User: The target is a UBP-type domain-containing protein from Cyanophyceae, or possibly one domain of it: MTCEHLNNLTVENLISKAAYPIFRCEECIKINSRWVHLRICQTCGKMLCCDSSEHQHARRHYEATNHAVVSSAELGEQWLWCFADEQGKNY
The starting design is a 93-residue minibinder: LSEEQKRLLKEIERIARIIISLIKIYAEIKREDPSKADEKEFKRLIKKHKKEYYKAAKKLDKEYLEYVDRTGLRRLMVANNVKKEDVNPFFYP

A model of the two together, with the target as the first chain:
Amino acid sequence: MTCEHLNNLTVENLISKAAYPIFRCEECIKINSRWVHLRICQTCGKMLCCDSSEHQHARRHYEATNHAVVSSAELGEQWLWCFADEQGKNY
Amino acid sequence: LSEEQKRLLKEIERIARIIISLIKIYAEIKREDPSKADEKEFKRLIKKHKKEYYKAAKKLDKEYLEYVDRTGLRRLMVANNVKKEDVNPFFYP
């Protein structure tokens, strides 16, 4: 459990799902596609679909930008995932 | 609801209960005897059923999301007192 990406984040510094007026995958809507669950990039705030979704936009965003950490945007979920180190963290 | 949608909702609910049961069983084994808690096998089984769940749910129209939410995996987990720390590892990323 030694992911520096996750350890350098505090709850106060997280981009919160509470700040979003609407919940949708920003990339899926461009192609009229559906998603399963949503994630929020902790670097830039894009809301993107999870790995269970057809297009896996959150993972593709990591691959394109190197933004390593997402949070769950789902109601009742409070966790982070680091794509670079493949580790999760609850908060 | 159409007969197809009723059948899909029953299938979605059945799969959700399997997933919840697997999560609870793994959590119980891990607490009782961690050496018997085969995390790799449980992740494989849960992933398989998650694929079936989302495949079935994808066939529903948007206007019937109320039914998916009522039988949705999240609501069933809350109703069965499943702890978030037991669930979250199976939903990354």
Where do they meet?

Expert: The site is mostly target loops, including R34 to H37 and C50 to E54, plus a strand surface carrying W79 and W81. Binder Y54 rests on target V36, H37 and S52, and binder K58 forms a salt bridge with target E54. The binder's tail, N88 to P93, lies against target H37, R39 and the strand tryptophans. All structures and outcomes here are computed, and none is confirmed by experiment.

User: What does L60A/Y92I do to the starting design?

Expert: The mutant comes out behind in the prediction, with no reliable pose. In the parent, binder L60 grazes target R34, while binder Y92 covers target W79, W81 and G88 and hydrogen-bonds to N90. Branched isoleucine may fit that surface poorly, but either edit could be responsible.

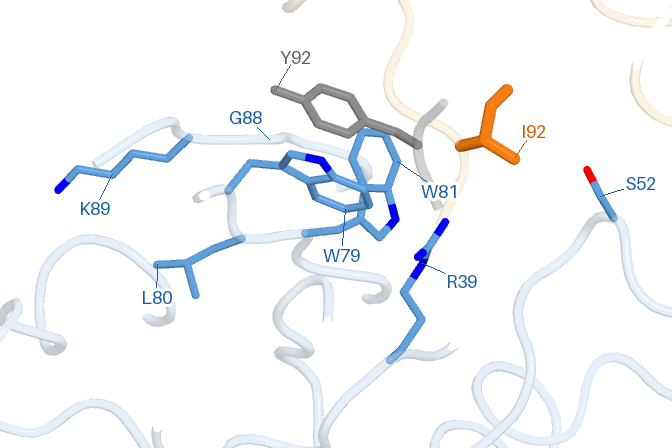
Y92I near target W79, W81 and G88, with the old side chain gray, the new one orange and target residues blue. The close-ups each come from a single predicted structure, whose polar contacts are dashed; the description keeps to bonds found in a majority of the models.

User: What about L65I/D69H?

Expert: The predicted effect is positive, and this becomes the parent. Neither position had a steady contact. Now I65 packs against target R34 and W35, and H69 brushes target V36, H37 and E74, although binder K58 loses its salt bridge. Removing a negative charge near target E74 may help, as may the new packing.

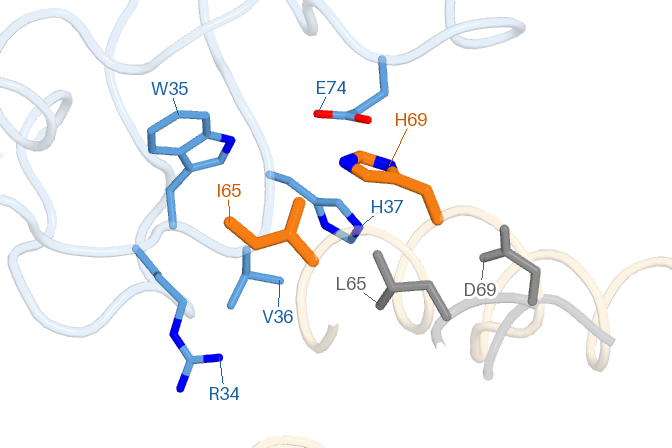
L65I/D69H near target R34 to H37 and E74, with the old binder laid onto the new pose.

User: And K58R/E66H/Y92M?

Expert: The modelled interaction gets stronger, so all three edits carry forward. Where lysine made only glancing contact, R58 hydrogen-bonds with target R34 and the backbone of S52. H66 newly skims target W35. Flexible M92 keeps tyrosine's packing on target W79, W81 and G88 without the bond to N90, which suggests that bond is dispensable.

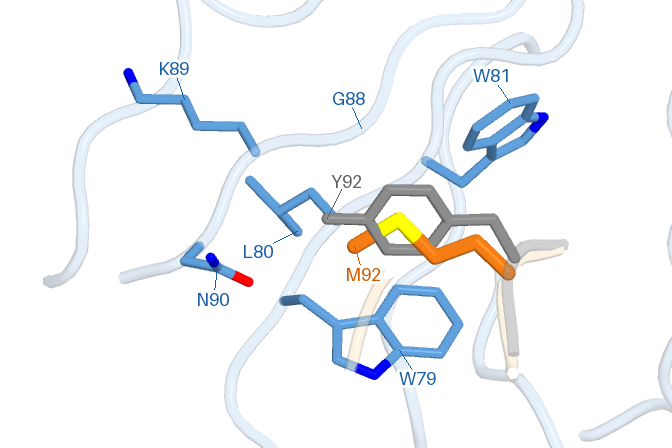
Y92M beside target W79, W81, G88 and N90.

User: How does K84I fare?

Expert: It comes out far behind in the prediction and has no dependable pose. Binder K84 only grazes target Q78, so contacts don't explain the size of the drop. A long, charged side chain may suit this polar edge better than a branched hydrocarbon.

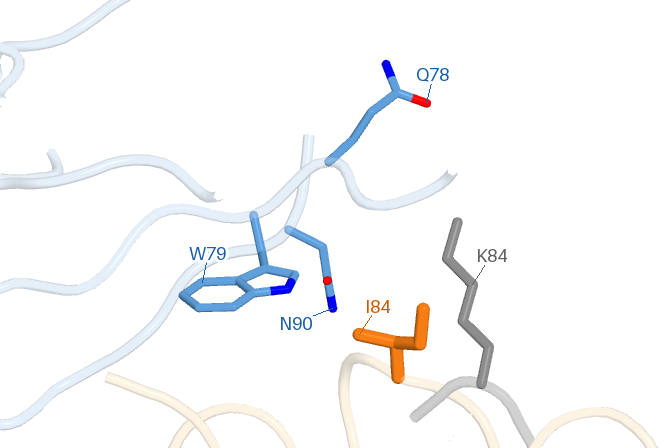
K84I near target Q78, W79 and N90.

User: And Q5E/K84I together?

Expert: Again the predicted effect is strongly negative, and the pose is uncertain. Binder Q5, in the first helix, has no steady target contact. K84I is damaging alone and likely accounts for this.

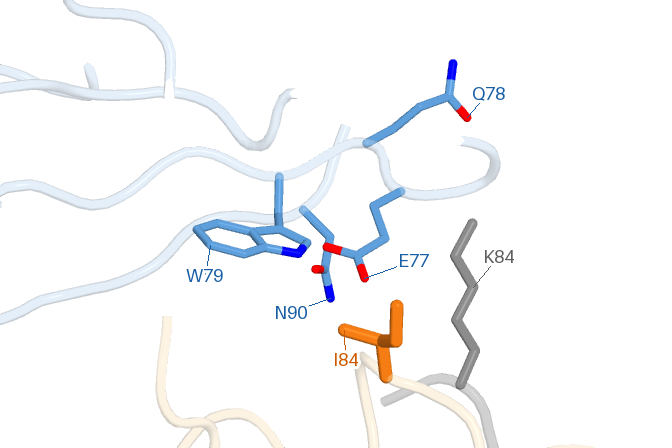
K84I near target E77, Q78 and W79, with the mutant laid onto the parent's pose.

User: What happens with K50T/H66V/P93F?

Expert: The modelled interaction gets much weaker, leaving no trustworthy pose. Binder K50 and H66 lightly touch target S52 and W35, respectively. P93 does more, nestling against target D51, W81 and F83 while its backbone bonds to R39. Phenylalanine may be too bulky there, though it isn't tested alone.

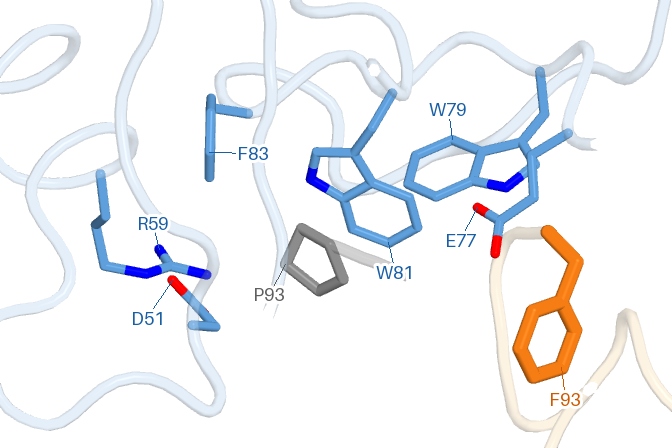
P93F near target D51, W81 and F83, with the mutant laid onto the parent's pose.

User: What does A57L do?

Expert: It comes out ahead in the prediction and is kept. Alanine had no steady contact, whereas leucine reaches target V36, a natural hydrophobic partner. Binder R58 also settles on V36, and binder H69 packs on target H37 and bonds to E77. Some contacts go, including binder R70's salt bridge to target E74 and binder F91's packing on H37, so the gain seems to involve a wider adjustment.

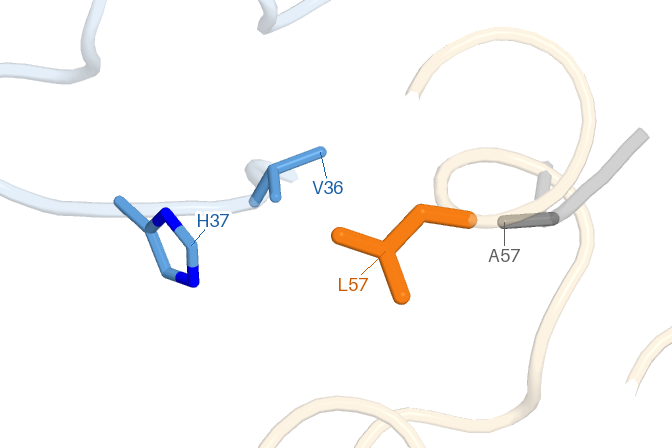
A57L beside target V36 and H37.

User: How about R58N/P93G?

Expert: The predicted effect is negative. N58 preserves the hydrogen bonds to target R34 and S52 but no longer packs on V36. G93 trades proline's packing and its bond to target R39 for a backbone bond with D51. Binder Y54 and F91 gain contacts with target H37, but these apparently don't repay the lost packing.

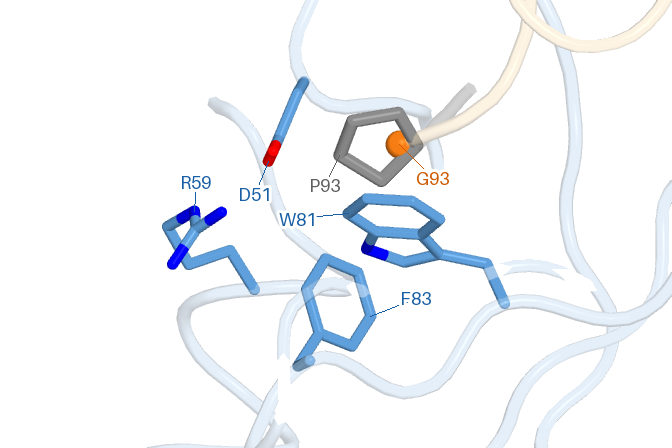
P93G near target D51, W81 and F83.

User: And D61E/K62R/F91R?

Expert: This mutant falls far behind in the prediction and cannot be placed with confidence. Binder D61 and K62 sit loosely by target R34, whereas F91 packs on target E77 and bonds through its backbone to R39. Arginine would replace that ring with a positive charge near R39, a possible cause among the three edits.

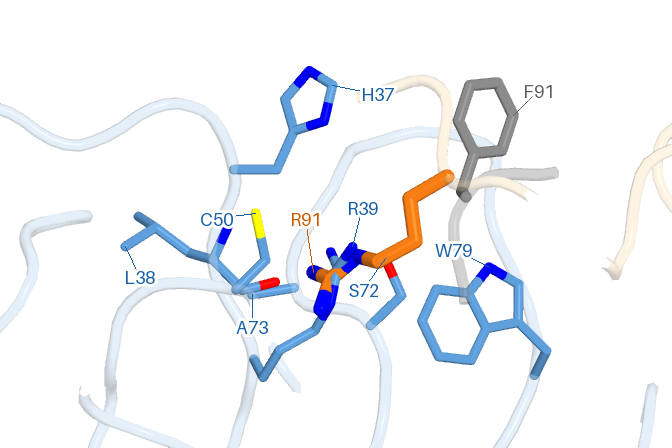
F91R near target H37, R39 and W79, with the mutant laid onto the parent's pose.

User: What about I65M/H69T/F91E?

Expert: The modelled interaction weakens sharply, with no settled pose. Binder I65 only skims the target's R34 loop, but H69 packs on target H37 and E74 and bonds to E77, which threonine may be too short to do. F91 also loses its ring again, so its size may matter more than the replacement's charge.

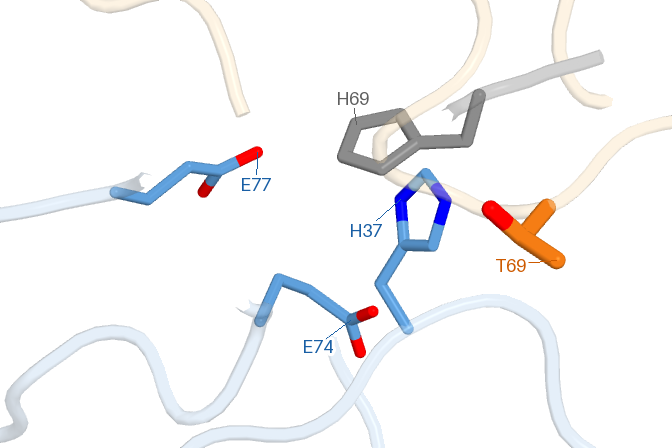
H69T near target H37, E74 and E77, with the mutant laid onto the parent's pose.

User: What does Y54N/R58T do?

Expert: The predicted effect is large and negative, and no clear pose emerges. Binder Y54 spans target V36, H37 and S52, while R58 links target R34, V36 and S52. Two short polar residues probably leave this patch uncovered.

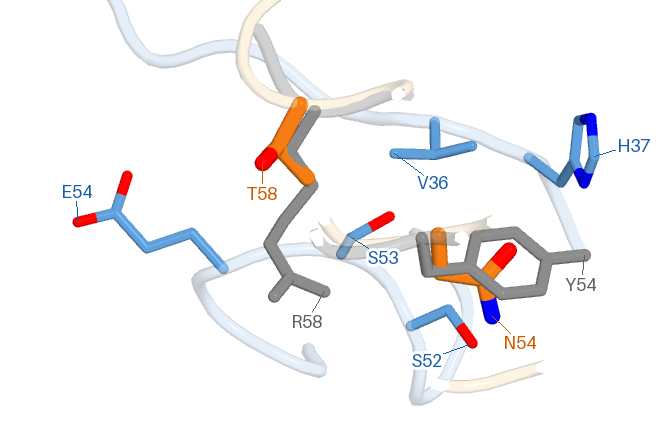
Y54N/R58T near target V36, H37 and S52, with the mutant laid onto the parent's pose.

User: And Y54N/L60M/K62R?

Expert: It too comes out far behind in the prediction, without a reliable pose. Binder L60 bonds to target R34 through its backbone, which methionine could also do, and K62 makes little contact. Losing tyrosine's packing is the likeliest cause, though K62R also appears in an earlier losing mutant.

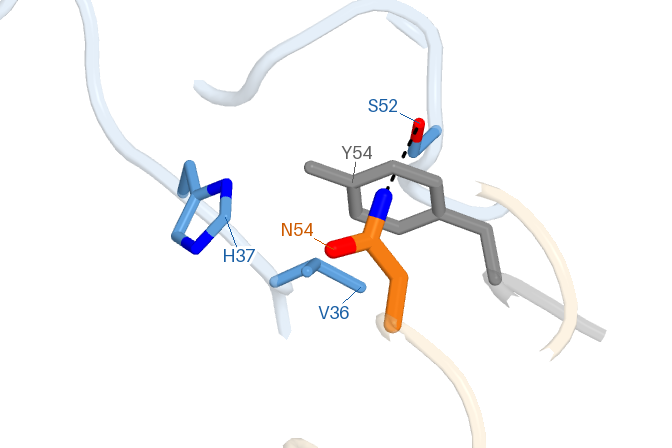
Y54N beside target V36, H37 and S52.

User: How does K59R/R74P fare?

Expert: The modelled interaction gets much weaker. Binder position 59 loses its light touch on target R34, and position 74 has no steady contact before or after. Elsewhere, binder L57 and R58 leave target V36, and H69 loses its bond to target E77. Proline may distort the third helix and shift these contacts.

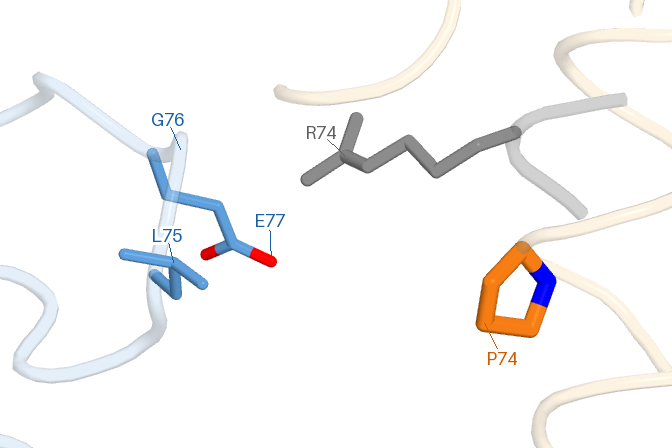
R74P near target L75, G76 and E77.

User: What about L57M/K62Q?

Expert: The mutant comes out ahead in the prediction and becomes the parent. M57 keeps the packing on target V36. Where lysine only brushed the loop, Q62 lies against target W35 and hydrogen-bonds to its backbone. Binder F91 regains target H37, while R58 leaves V36. A neutral amide may suit the neighborhood of target R34 better than a positive charge, though the edits aren't separated.

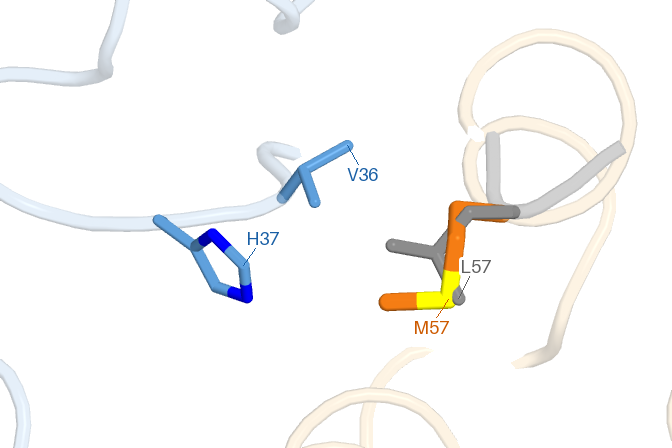
L57M beside target V36 and H37.

User: And R58K/H69Y?

Expert: The predicted effect is strongly negative, and the pose becomes unreliable. Binder R58 bonds with target R34 and S52 and lies along S53 and E54, while H69 fits against target H37, E74 and E77. Lysine offers fewer hydrogen bonds, and tyrosine needs more room. Earlier parents tolerate K58, which casts some suspicion on H69Y.

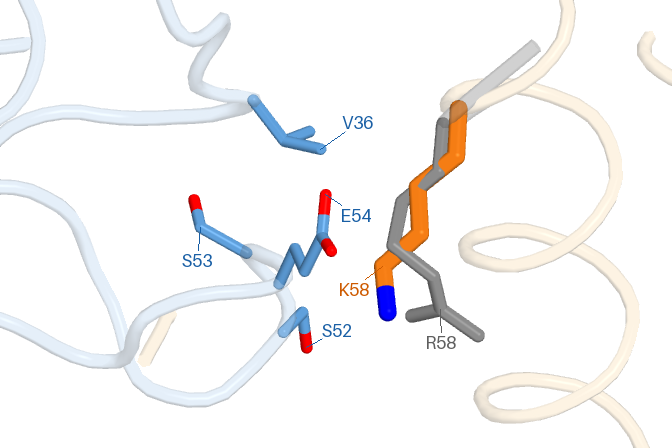
R58K near target S52, S53 and E54, with the mutant laid onto the parent's pose.

User: What happens with Y54W/Q62W?

Expert: The modelled interaction becomes far weaker. W54 touches the same target residues as tyrosine, and W62 packs on target R34 and W35 but lacks glutamine's hydrogen bond. Binder M57, R58 and F91 lose contacts with target V36, R34 and H37, respectively, suggesting that the larger rings push their neighbors away.

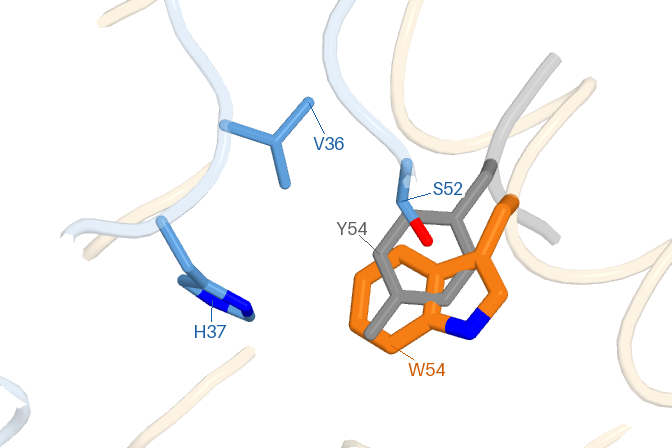
Y54W beside target V36, H37 and S52.

User: And R74D/K84L?

Expert: It lands far behind in the prediction. In this parent, binder R74 and K84 hydrogen-bond to the backbone of target L75 and G76, respectively, and neither replacement holds a contact. Binder R58 and F91 lose packing too. Aspartate and leucine cannot donate side-chain hydrogen bonds, and aspartate may be repelled by the acidic target loop.

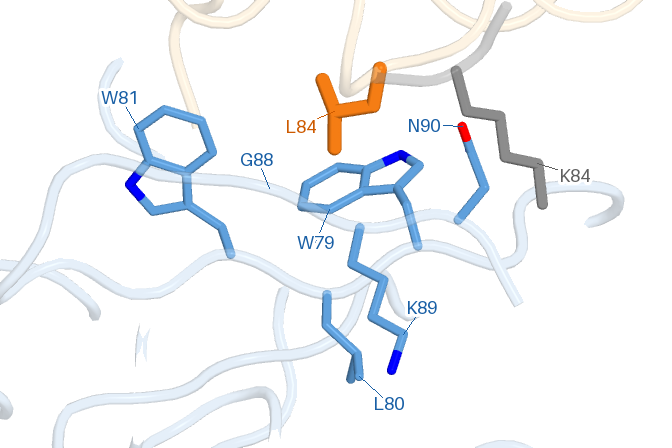
K84L near target W79, W81 and N90, with the old binder laid onto the new pose.

User: Which design is best overall, and what does this target want?

Expert: The best is the parent produced by L57M/K62Q: LSEEQKRLLKEIERIARIIISLIKIYAEIKREDPSKADEKEFKRLIKKHKKEYYKAMRKLDQEYIHYVHRTGLRRLMVANNVKKEDVNPFFMP

It carries A57M/K58R/K62Q/L65I/E66H/D69H/Y92M and comes out far ahead of the start in the prediction, with a confidently modelled interface.

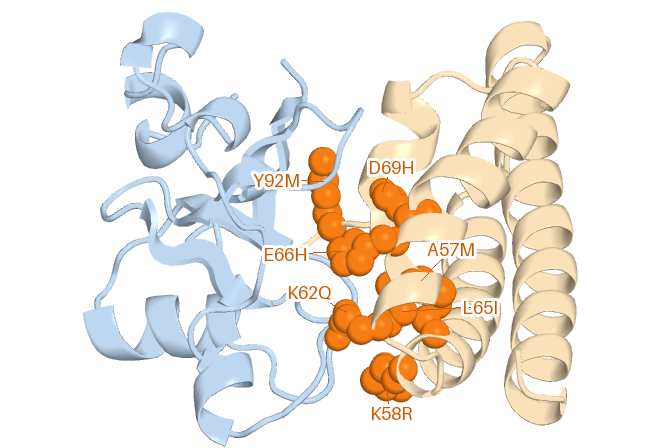
The final complex, with the target pale blue, the binder pale orange and side chains that differ from the start as orange spheres.

The predictions favor covering target V36 with binder Y54, I65 and a medium hydrophobic residue at 57, flanked by R58 and Q62 bonding to the target's loop backbones. They favor histidine at binder 69 against target H37 and E77, and long, positive side chains at binder 74 and 84 beside the acidic loop. In the binder's tail, N88, aromatic F91, methionine or tyrosine at 92 and compact P93 cover the surface around target R39, W79 and W81.

The clearest thing to avoid is isoleucine at binder 84. With less certainty, since these edits come in combinations, the predictions disfavor short polar residues at binder 54 and 58, charge at 91, proline or aspartate at 74, and larger rings at 54, 62, 69 or 93.